Side-chain replacements in a nanobody against a carrier domain-containing protein

The target was a carrier domain-containing protein from unclassified Porticoccaceae.

Target sequence: MNTPDVISTTVYDLILASPMTKIKDVEPEHVLSEIKMDSLEKLSMAMDLEETFEIDMSDEDIEGFETVSDVITYLQRAVKSSD

Starting nanobody, numbered sequentially along its chain: EVQLVESGGGLVQAGGSLRLSCAASGFTVSSNIMYWYRQAPGKEREWVAAISKRGRTVYADSVKGRFTISRDNSKNTVYLQMNSLKPEDTAVYYCNVKLIESPRGFEAYWGQGTQVTVSS

All structures and effects described here came from computation, and none was measured experimentally.

The first step, p.Phe106Leu in the binder's CDR3, reduced predicted binding. Phe106 had rested against target Leu14. Leucine is also hydrophobic, but its short, branched side chain may have covered that surface less well than the ring. This was only an inference, because the variant could not be placed reliably on the target. The starting design was kept.

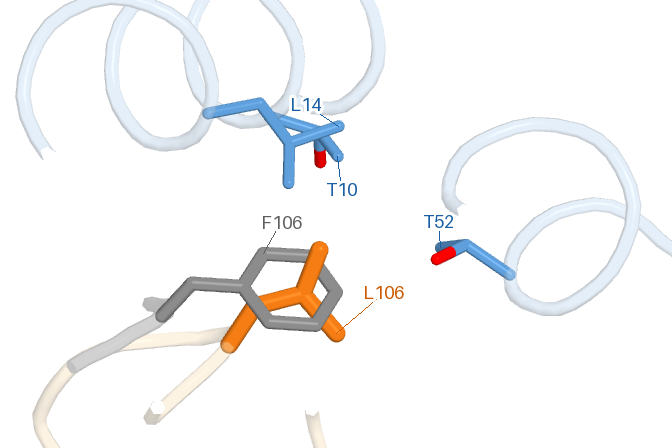
The p.Phe106Leu replacement, with the old side chain in gray, the new one in orange, and target Thr10, Leu14 and Thr52 in blue. These views use one predicted model apiece and draw its polar contacts as dashes; a bond that most other predictions lack is treated as absent in the text.

With p.Tyr35Leu/p.Lys98Gly, the modelled interaction got weaker. Binder Tyr35 in CDR1 had lain against target Ser44 and hydrogen-bonded to target Asp48, while binder Lys98 in CDR3 had formed a salt bridge with the same aspartate. Neither leucine nor glycine has a side chain that can partner a carboxylate, so Asp48 was plausibly left unsatisfied. No dependable structure was available to confirm this, and the cost could not be divided between the replacements. Both were dropped.

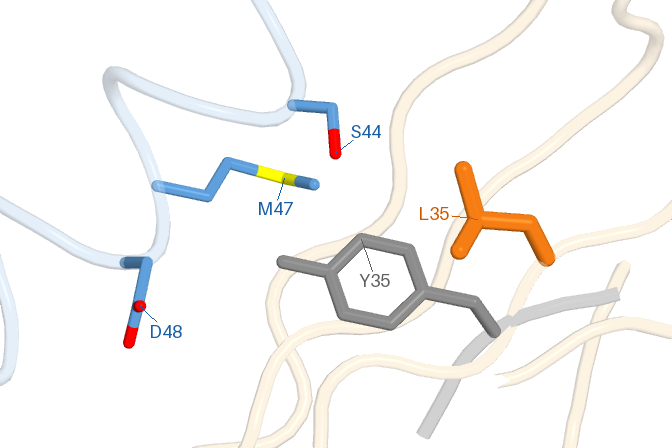
The p.Tyr35Leu replacement beside target Ser44, Met47 and Asp48.

The next step, p.Lys53Ser in CDR2, left predicted binding essentially unchanged. Binder Lys53 had leaned on target Glu51 and formed a salt bridge with it. Serine carries no charge, so the result suggested that this bridge contributed little overall, as is common for ion pairs that compete with water. The position of the serine remained uncertain, and the starting design stayed in place.

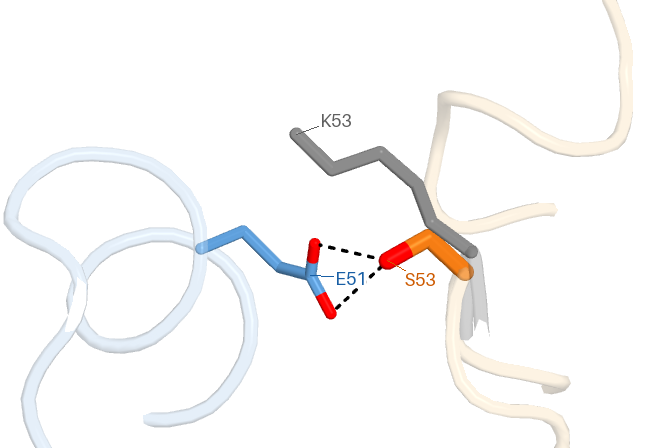
The p.Lys53Ser replacement beside target Glu51.

The combination p.Ile33Val/p.Phe106Leu/p.Glu107Ala ranked about level with the starting design and was not adopted. Binder Ile33 in CDR1 had touched target Met47, Asp48 and Glu51, whereas Glu107 in CDR3 had no lasting contact with the target. Since Leu106 alone had been unfavorable, Val33, Ala107 or both may have offset its cost. The modelled complex was too uncertain to show how.

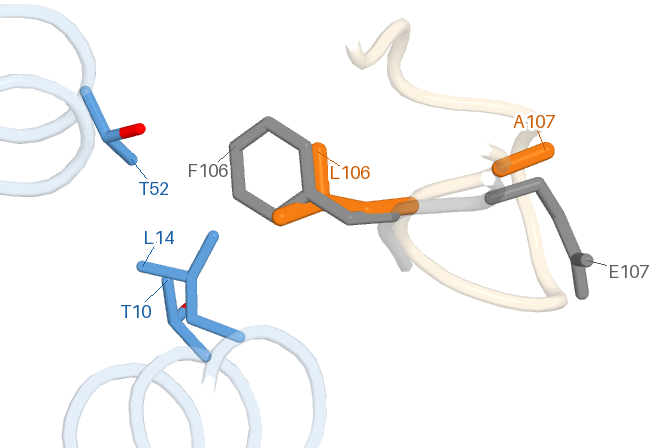
The p.Phe106Leu/p.Glu107Ala replacements with target Thr10, Leu14 and Thr52.

For p.Val58Ile/p.Phe106Leu, predicted binding was reduced. Binder Val58 in CDR2 had sat against the hydrophobic side chains of target Leu43 and Met47. Isoleucine preserved that character and added a carbon, but it did not rescue a design carrying Leu106. Its own effect could not be read from this pair, which gave no trustworthy binding geometry and was set aside.

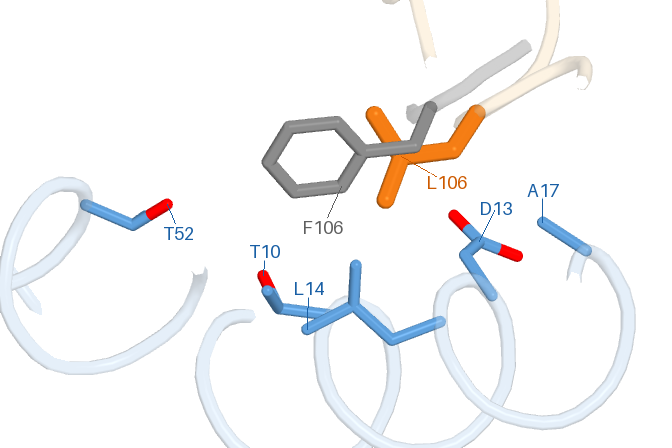
The p.Phe106Leu replacement with target Thr10, Asp13, Leu14, Ala17 and Thr52.

After p.Ser52Thr/p.Ala108Ile, the modelled interaction was about as strong as before. At binder position 52 in CDR2, threonine only grazed target Met47 and Glu51, just as serine had. In CDR3, the larger Ile108 settled against target Ala17, which alanine had scarcely reached. Elsewhere, binder Tyr35, Trp47 and Ala50 lost their packing against target Ser44, Leu43 and Met47, respectively. The local gain appeared to be cancelled by these losses, and neither replacement was carried forward.

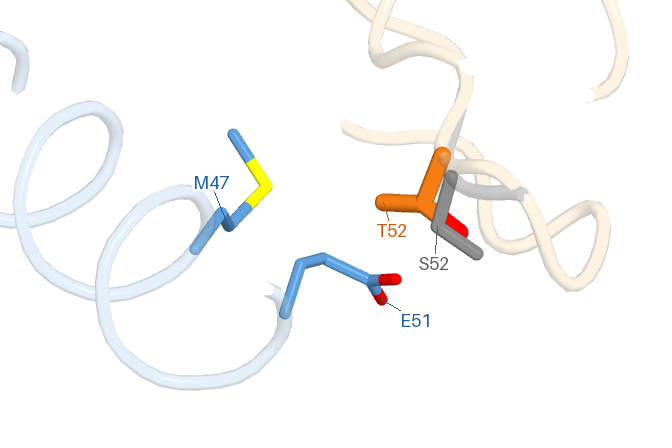
The p.Ser52Thr replacement near target Met47 and Glu51.

The pair p.Ser52Tyr/p.Arg104His ranked worse than the starting design and was discarded. Both original residues had made only marginal contact, binder Ser52 with target Met47 and Glu51, and binder Arg104 in CDR3 with target Asp13. A bulky, rigid ring may have been hard to accommodate at position 52, but the variant had no reliable placement, and an effect of His104 could not be excluded.

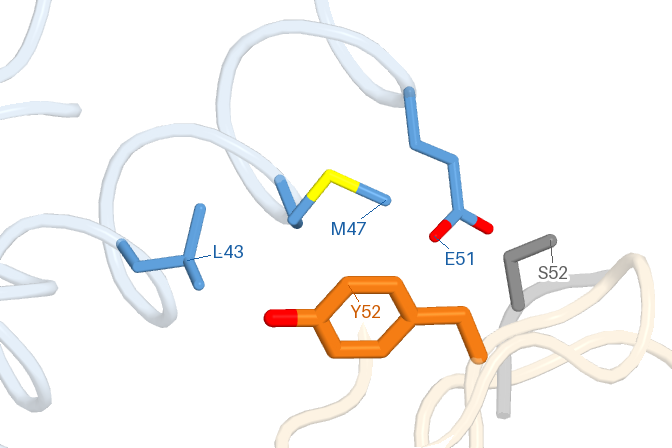
The p.Ser52Tyr replacement near target Leu43, Met47 and Glu51.

Introducing p.Val58Ala/p.Phe106Trp weakened the modelled interaction. Alanine offered less hydrophobic surface to target Leu43 and Met47, while tryptophan put a larger ring where phenylalanine had met target Leu14. A gap at the first site or crowding at the second could have been responsible, and the structure was too doubtful to decide. The starting sequence remained the best design so far.

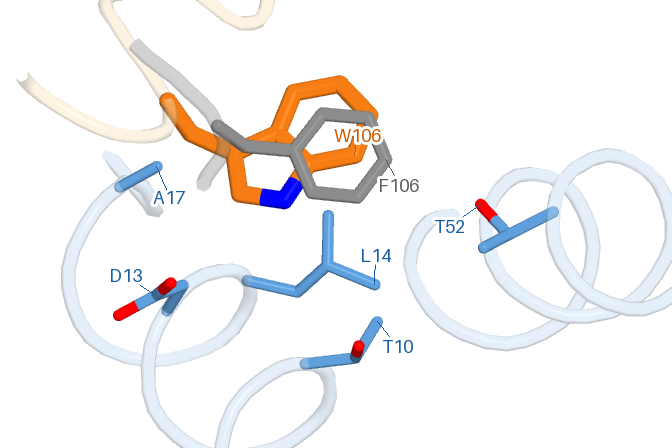
The p.Phe106Trp replacement with target Thr10, Asp13, Leu14, Ala17 and Thr52.

The CDR2 step p.Ser52Lys/p.Lys53Ser improved predicted binding. Where Ser52 had hardly reached the target, Lys52 lay along target Met47 and formed a salt bridge with target Glu50, which lost its earlier bridge to binder Arg56. Binder Ser53 hydrogen-bonded to target Glu51 in place of the old ion pair. Binder Tyr35, Glu44 and Trp47 also gained packing against target Met47, Met20 and Ser44, respectively, although binder Ala50 lost contact with Met47.

Because Ser53 alone had been neutral, the gain probably came from Lys52, by itself or in concert with its smaller neighbor. Lysine seemed suited to this site because its flexible hydrocarbon stem could cover the methionine while its charged tip reached the acid. Both replacements were carried forward.

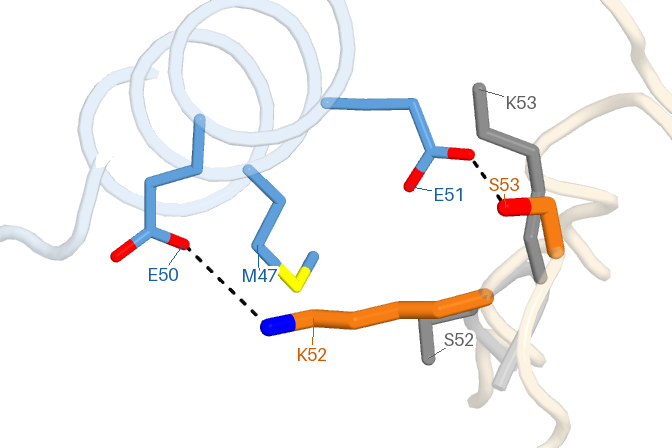
The p.Ser52Lys/p.Lys53Ser replacements with target Met47, Glu50 and Glu51.

On that background, p.Arg56Asn in CDR2 made the modelled interaction stronger and gave a new best design so far. Arg56 no longer had a stable partner on the target, and asparagine found none either, so direct contacts did not explain the result. The differences appeared elsewhere: binder Arg45 met target Pro19, and binder Ser53 and Phe106 gained backbone hydrogen bonds to target Glu51 and Asp13, respectively. Removing a positive charge from the loop that now held Lys52 may have helped the binder settle.

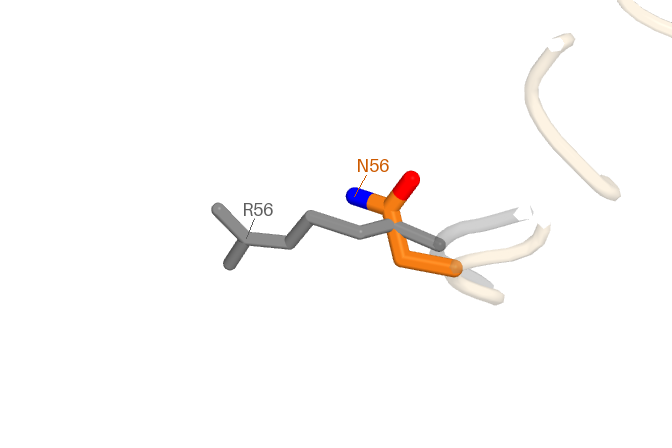
The p.Arg56Asn replacement, with no target residue near enough to be drawn.

The replacement p.Val58Met ranked worse and was not kept. In this background, binder Val58 touched only target Met47, whereas methionine reached target Leu43 as well. Binder Tyr35 and Ala50 gained packing against target Asp48 and Met47, but binder Arg45 and Ala108 lost theirs against target Pro19 and Ala17. The longer side chain may have shifted the nanobody, tightening one part of the interface at the expense of another.

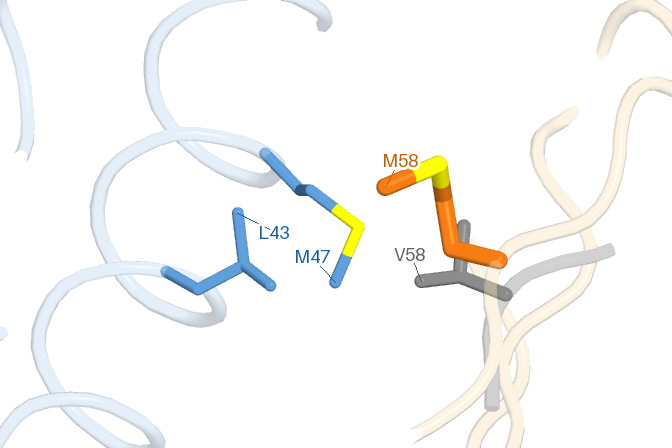
The p.Val58Met replacement beside target Leu43 and Met47.

With p.Ile33Val/p.Tyr35His/p.Val58Met, predicted binding was greatly improved, and all three replacements were retained. Binder Val33 kept the contacts of isoleucine with target Met47 and Glu51. Binder His35 still lay against target Ser44 and hydrogen-bonded to target Asp48, but it gave up the tyrosine's hydrogen bonds to Ser44 and its contact with Met47. Binder Met58 again spanned target Leu43 and Met47.

The framework contacts also rearranged. Binder Tyr37 gained packing against target Glu41 and a hydrogen bond to target Ser44, and binder Glu46 met target Leu40. Meanwhile, binder Arg45 left target Pro19, and binder Trp47 lost its contact with target Met47 and its hydrogen bond to the Leu40 backbone. Since Met58 alone had been unfavorable, the gain depended on one or both CDR1 replacements. Their smaller side chains may have made room for the methionine and let the framework sit differently.

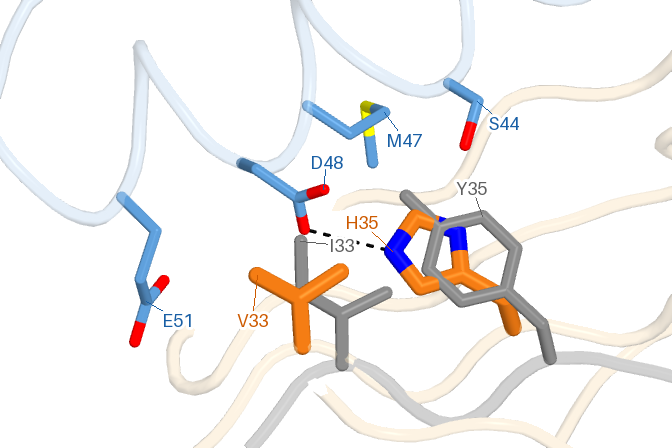
The p.Ile33Val/p.Tyr35His replacements with target Ser44, Met47, Asp48 and Glu51.

The step p.Lys52His/p.Arg104Lys/p.Gly105Arg weakened the modelled interaction and was rejected. In the best design so far, binder Lys52 lay against target Met47 and Glu50 and formed salt bridges with target Glu50 and Asp56. Histidine touched Glu50 and packed and hydrogen-bonded with target Glu51, but the bridges and the Met47 contact disappeared, as did the backbone hydrogen bond of binder Ser53. Binder Arg45 regained target Pro19, while positions 104 and 105 stayed at the fringe near target Asp13. Losing the long, charged side chain at 52 was the likeliest cause, though it was not tested alone.

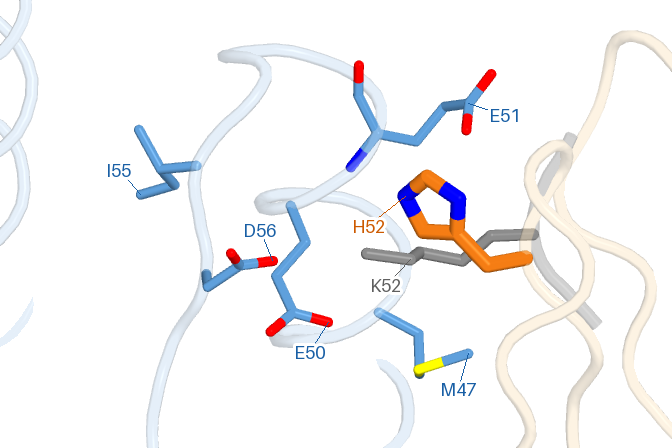
The p.Lys52His replacement with target Met47, Glu50, Glu51, Ile55 and Asp56.

The combination p.Val33Ile/p.His35Tyr/p.Ser53Lys ranked far worse and was dropped. It restored three starting residues. Binder Ile33 touched the same target residues as valine, and Tyr35 recovered its hydrogen bonds to target Ser44 and its contact with target Met47. Binder Lys53 rested on target Glu51 without a salt bridge or the serine's hydrogen bonds. In the framework, Trp47 traded target Ser44 for Met47, while Tyr37 and Glu46 lost their packing against target Glu41 and Leu40. This supported a preference for smaller residues in this group without singling out one position, and it showed that a richly connected tyrosine did not guarantee a better rank.

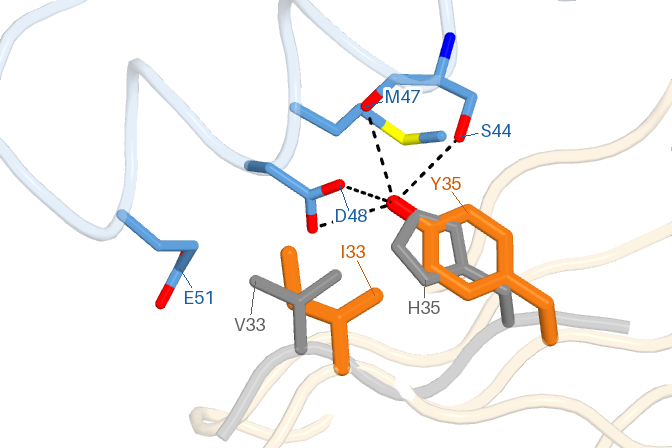
The p.Val33Ile/p.His35Tyr replacements with target Ser44, Met47, Asp48 and Glu51.

Following p.Thr57Lys in CDR2, predicted binding was practically unchanged. Binder Thr57 had only brushed target Met47, and lysine made no persistent contact. An added positive charge apparently brought little without a partner, even against this acidic target, and threonine was kept.

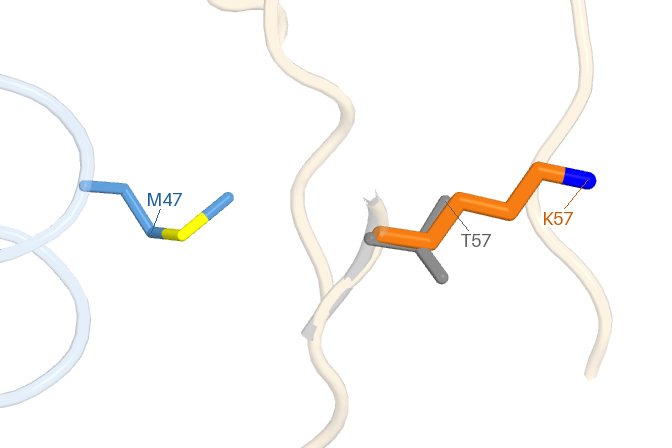
The p.Thr57Lys replacement near target Met47.

The pair p.Ser31Val/p.Phe106Met ranked about the same as the best design so far and was not adopted. Binder position 31 in CDR1 remained only loosely in touch with target Glu51. Met106 preserved the packing against target Asp13 and Leu14 and made a backbone hydrogen bond to Asp13. Binder Arg45 picked up target Pro19, and binder Lys98 shifted its packing from target Ala17 to Leu14. Flexible methionine seemed able to stand in for the ring in this background.

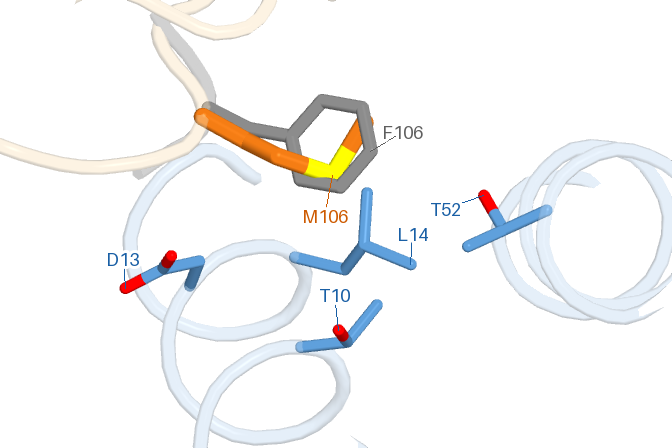
The p.Phe106Met replacement with target Thr10, Asp13, Leu14 and Thr52.

The best design overall carried p.Ile33Val/p.Tyr35His/p.Ser52Lys/p.Lys53Ser/p.Arg56Asn/p.Val58Met. It ranked far better than the starting nanobody, and its interface was predicted with confidence.

Final sequence: EVQLVESGGGLVQAGGSLRLSCAASGFTVSSNVMHWYRQAPGKEREWVAAIKSRGNTMYADSVKGRFTISRDNSKNTVYLQMNSLKPEDTAVYYCNVKLIESPRGFEAYWGQGTQVTVSS

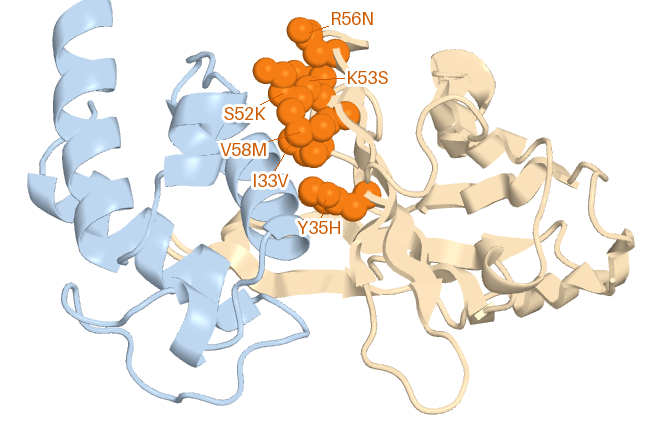
The whole final complex, with the target in pale blue, the binder in pale orange, and side chains that differ from the start as orange spheres.

Taken together, the predictions favored a binder that covered target Leu40, Leu43 and Met47 while supplying partners for the nearby acids. In CDR2, this meant a long, positive Lys52 reaching target Glu50 and Asp56, a small, polar Ser53 bonding to target Glu51, and neutral asparagine at binder position 56. In CDR1, they favored compact Val33 together with His35, which joined binder Lys98 in engaging target Asp48. Met58 over target Leu43 and Met47 was favored only in company with those smaller CDR1 residues. Binder position 106 suited phenylalanine or methionine against target Leu14, and framework Tyr37, Glu44, Glu46, Trp47 and Trp110 completed the surface facing target Pro19, Met20 and the helix from Leu40 to Ser44.

The predictions disfavored removing both partners of target Asp48 and introducing Leu106 or Met58 alone. Combinations containing a ring at binder position 52, Ala58 with Trp106, or a joint return to the larger residues at 33, 35 and 53 also ranked worse. Added charge or bulk at the margins, as at binder positions 57 and 31, brought no evident predicted benefit.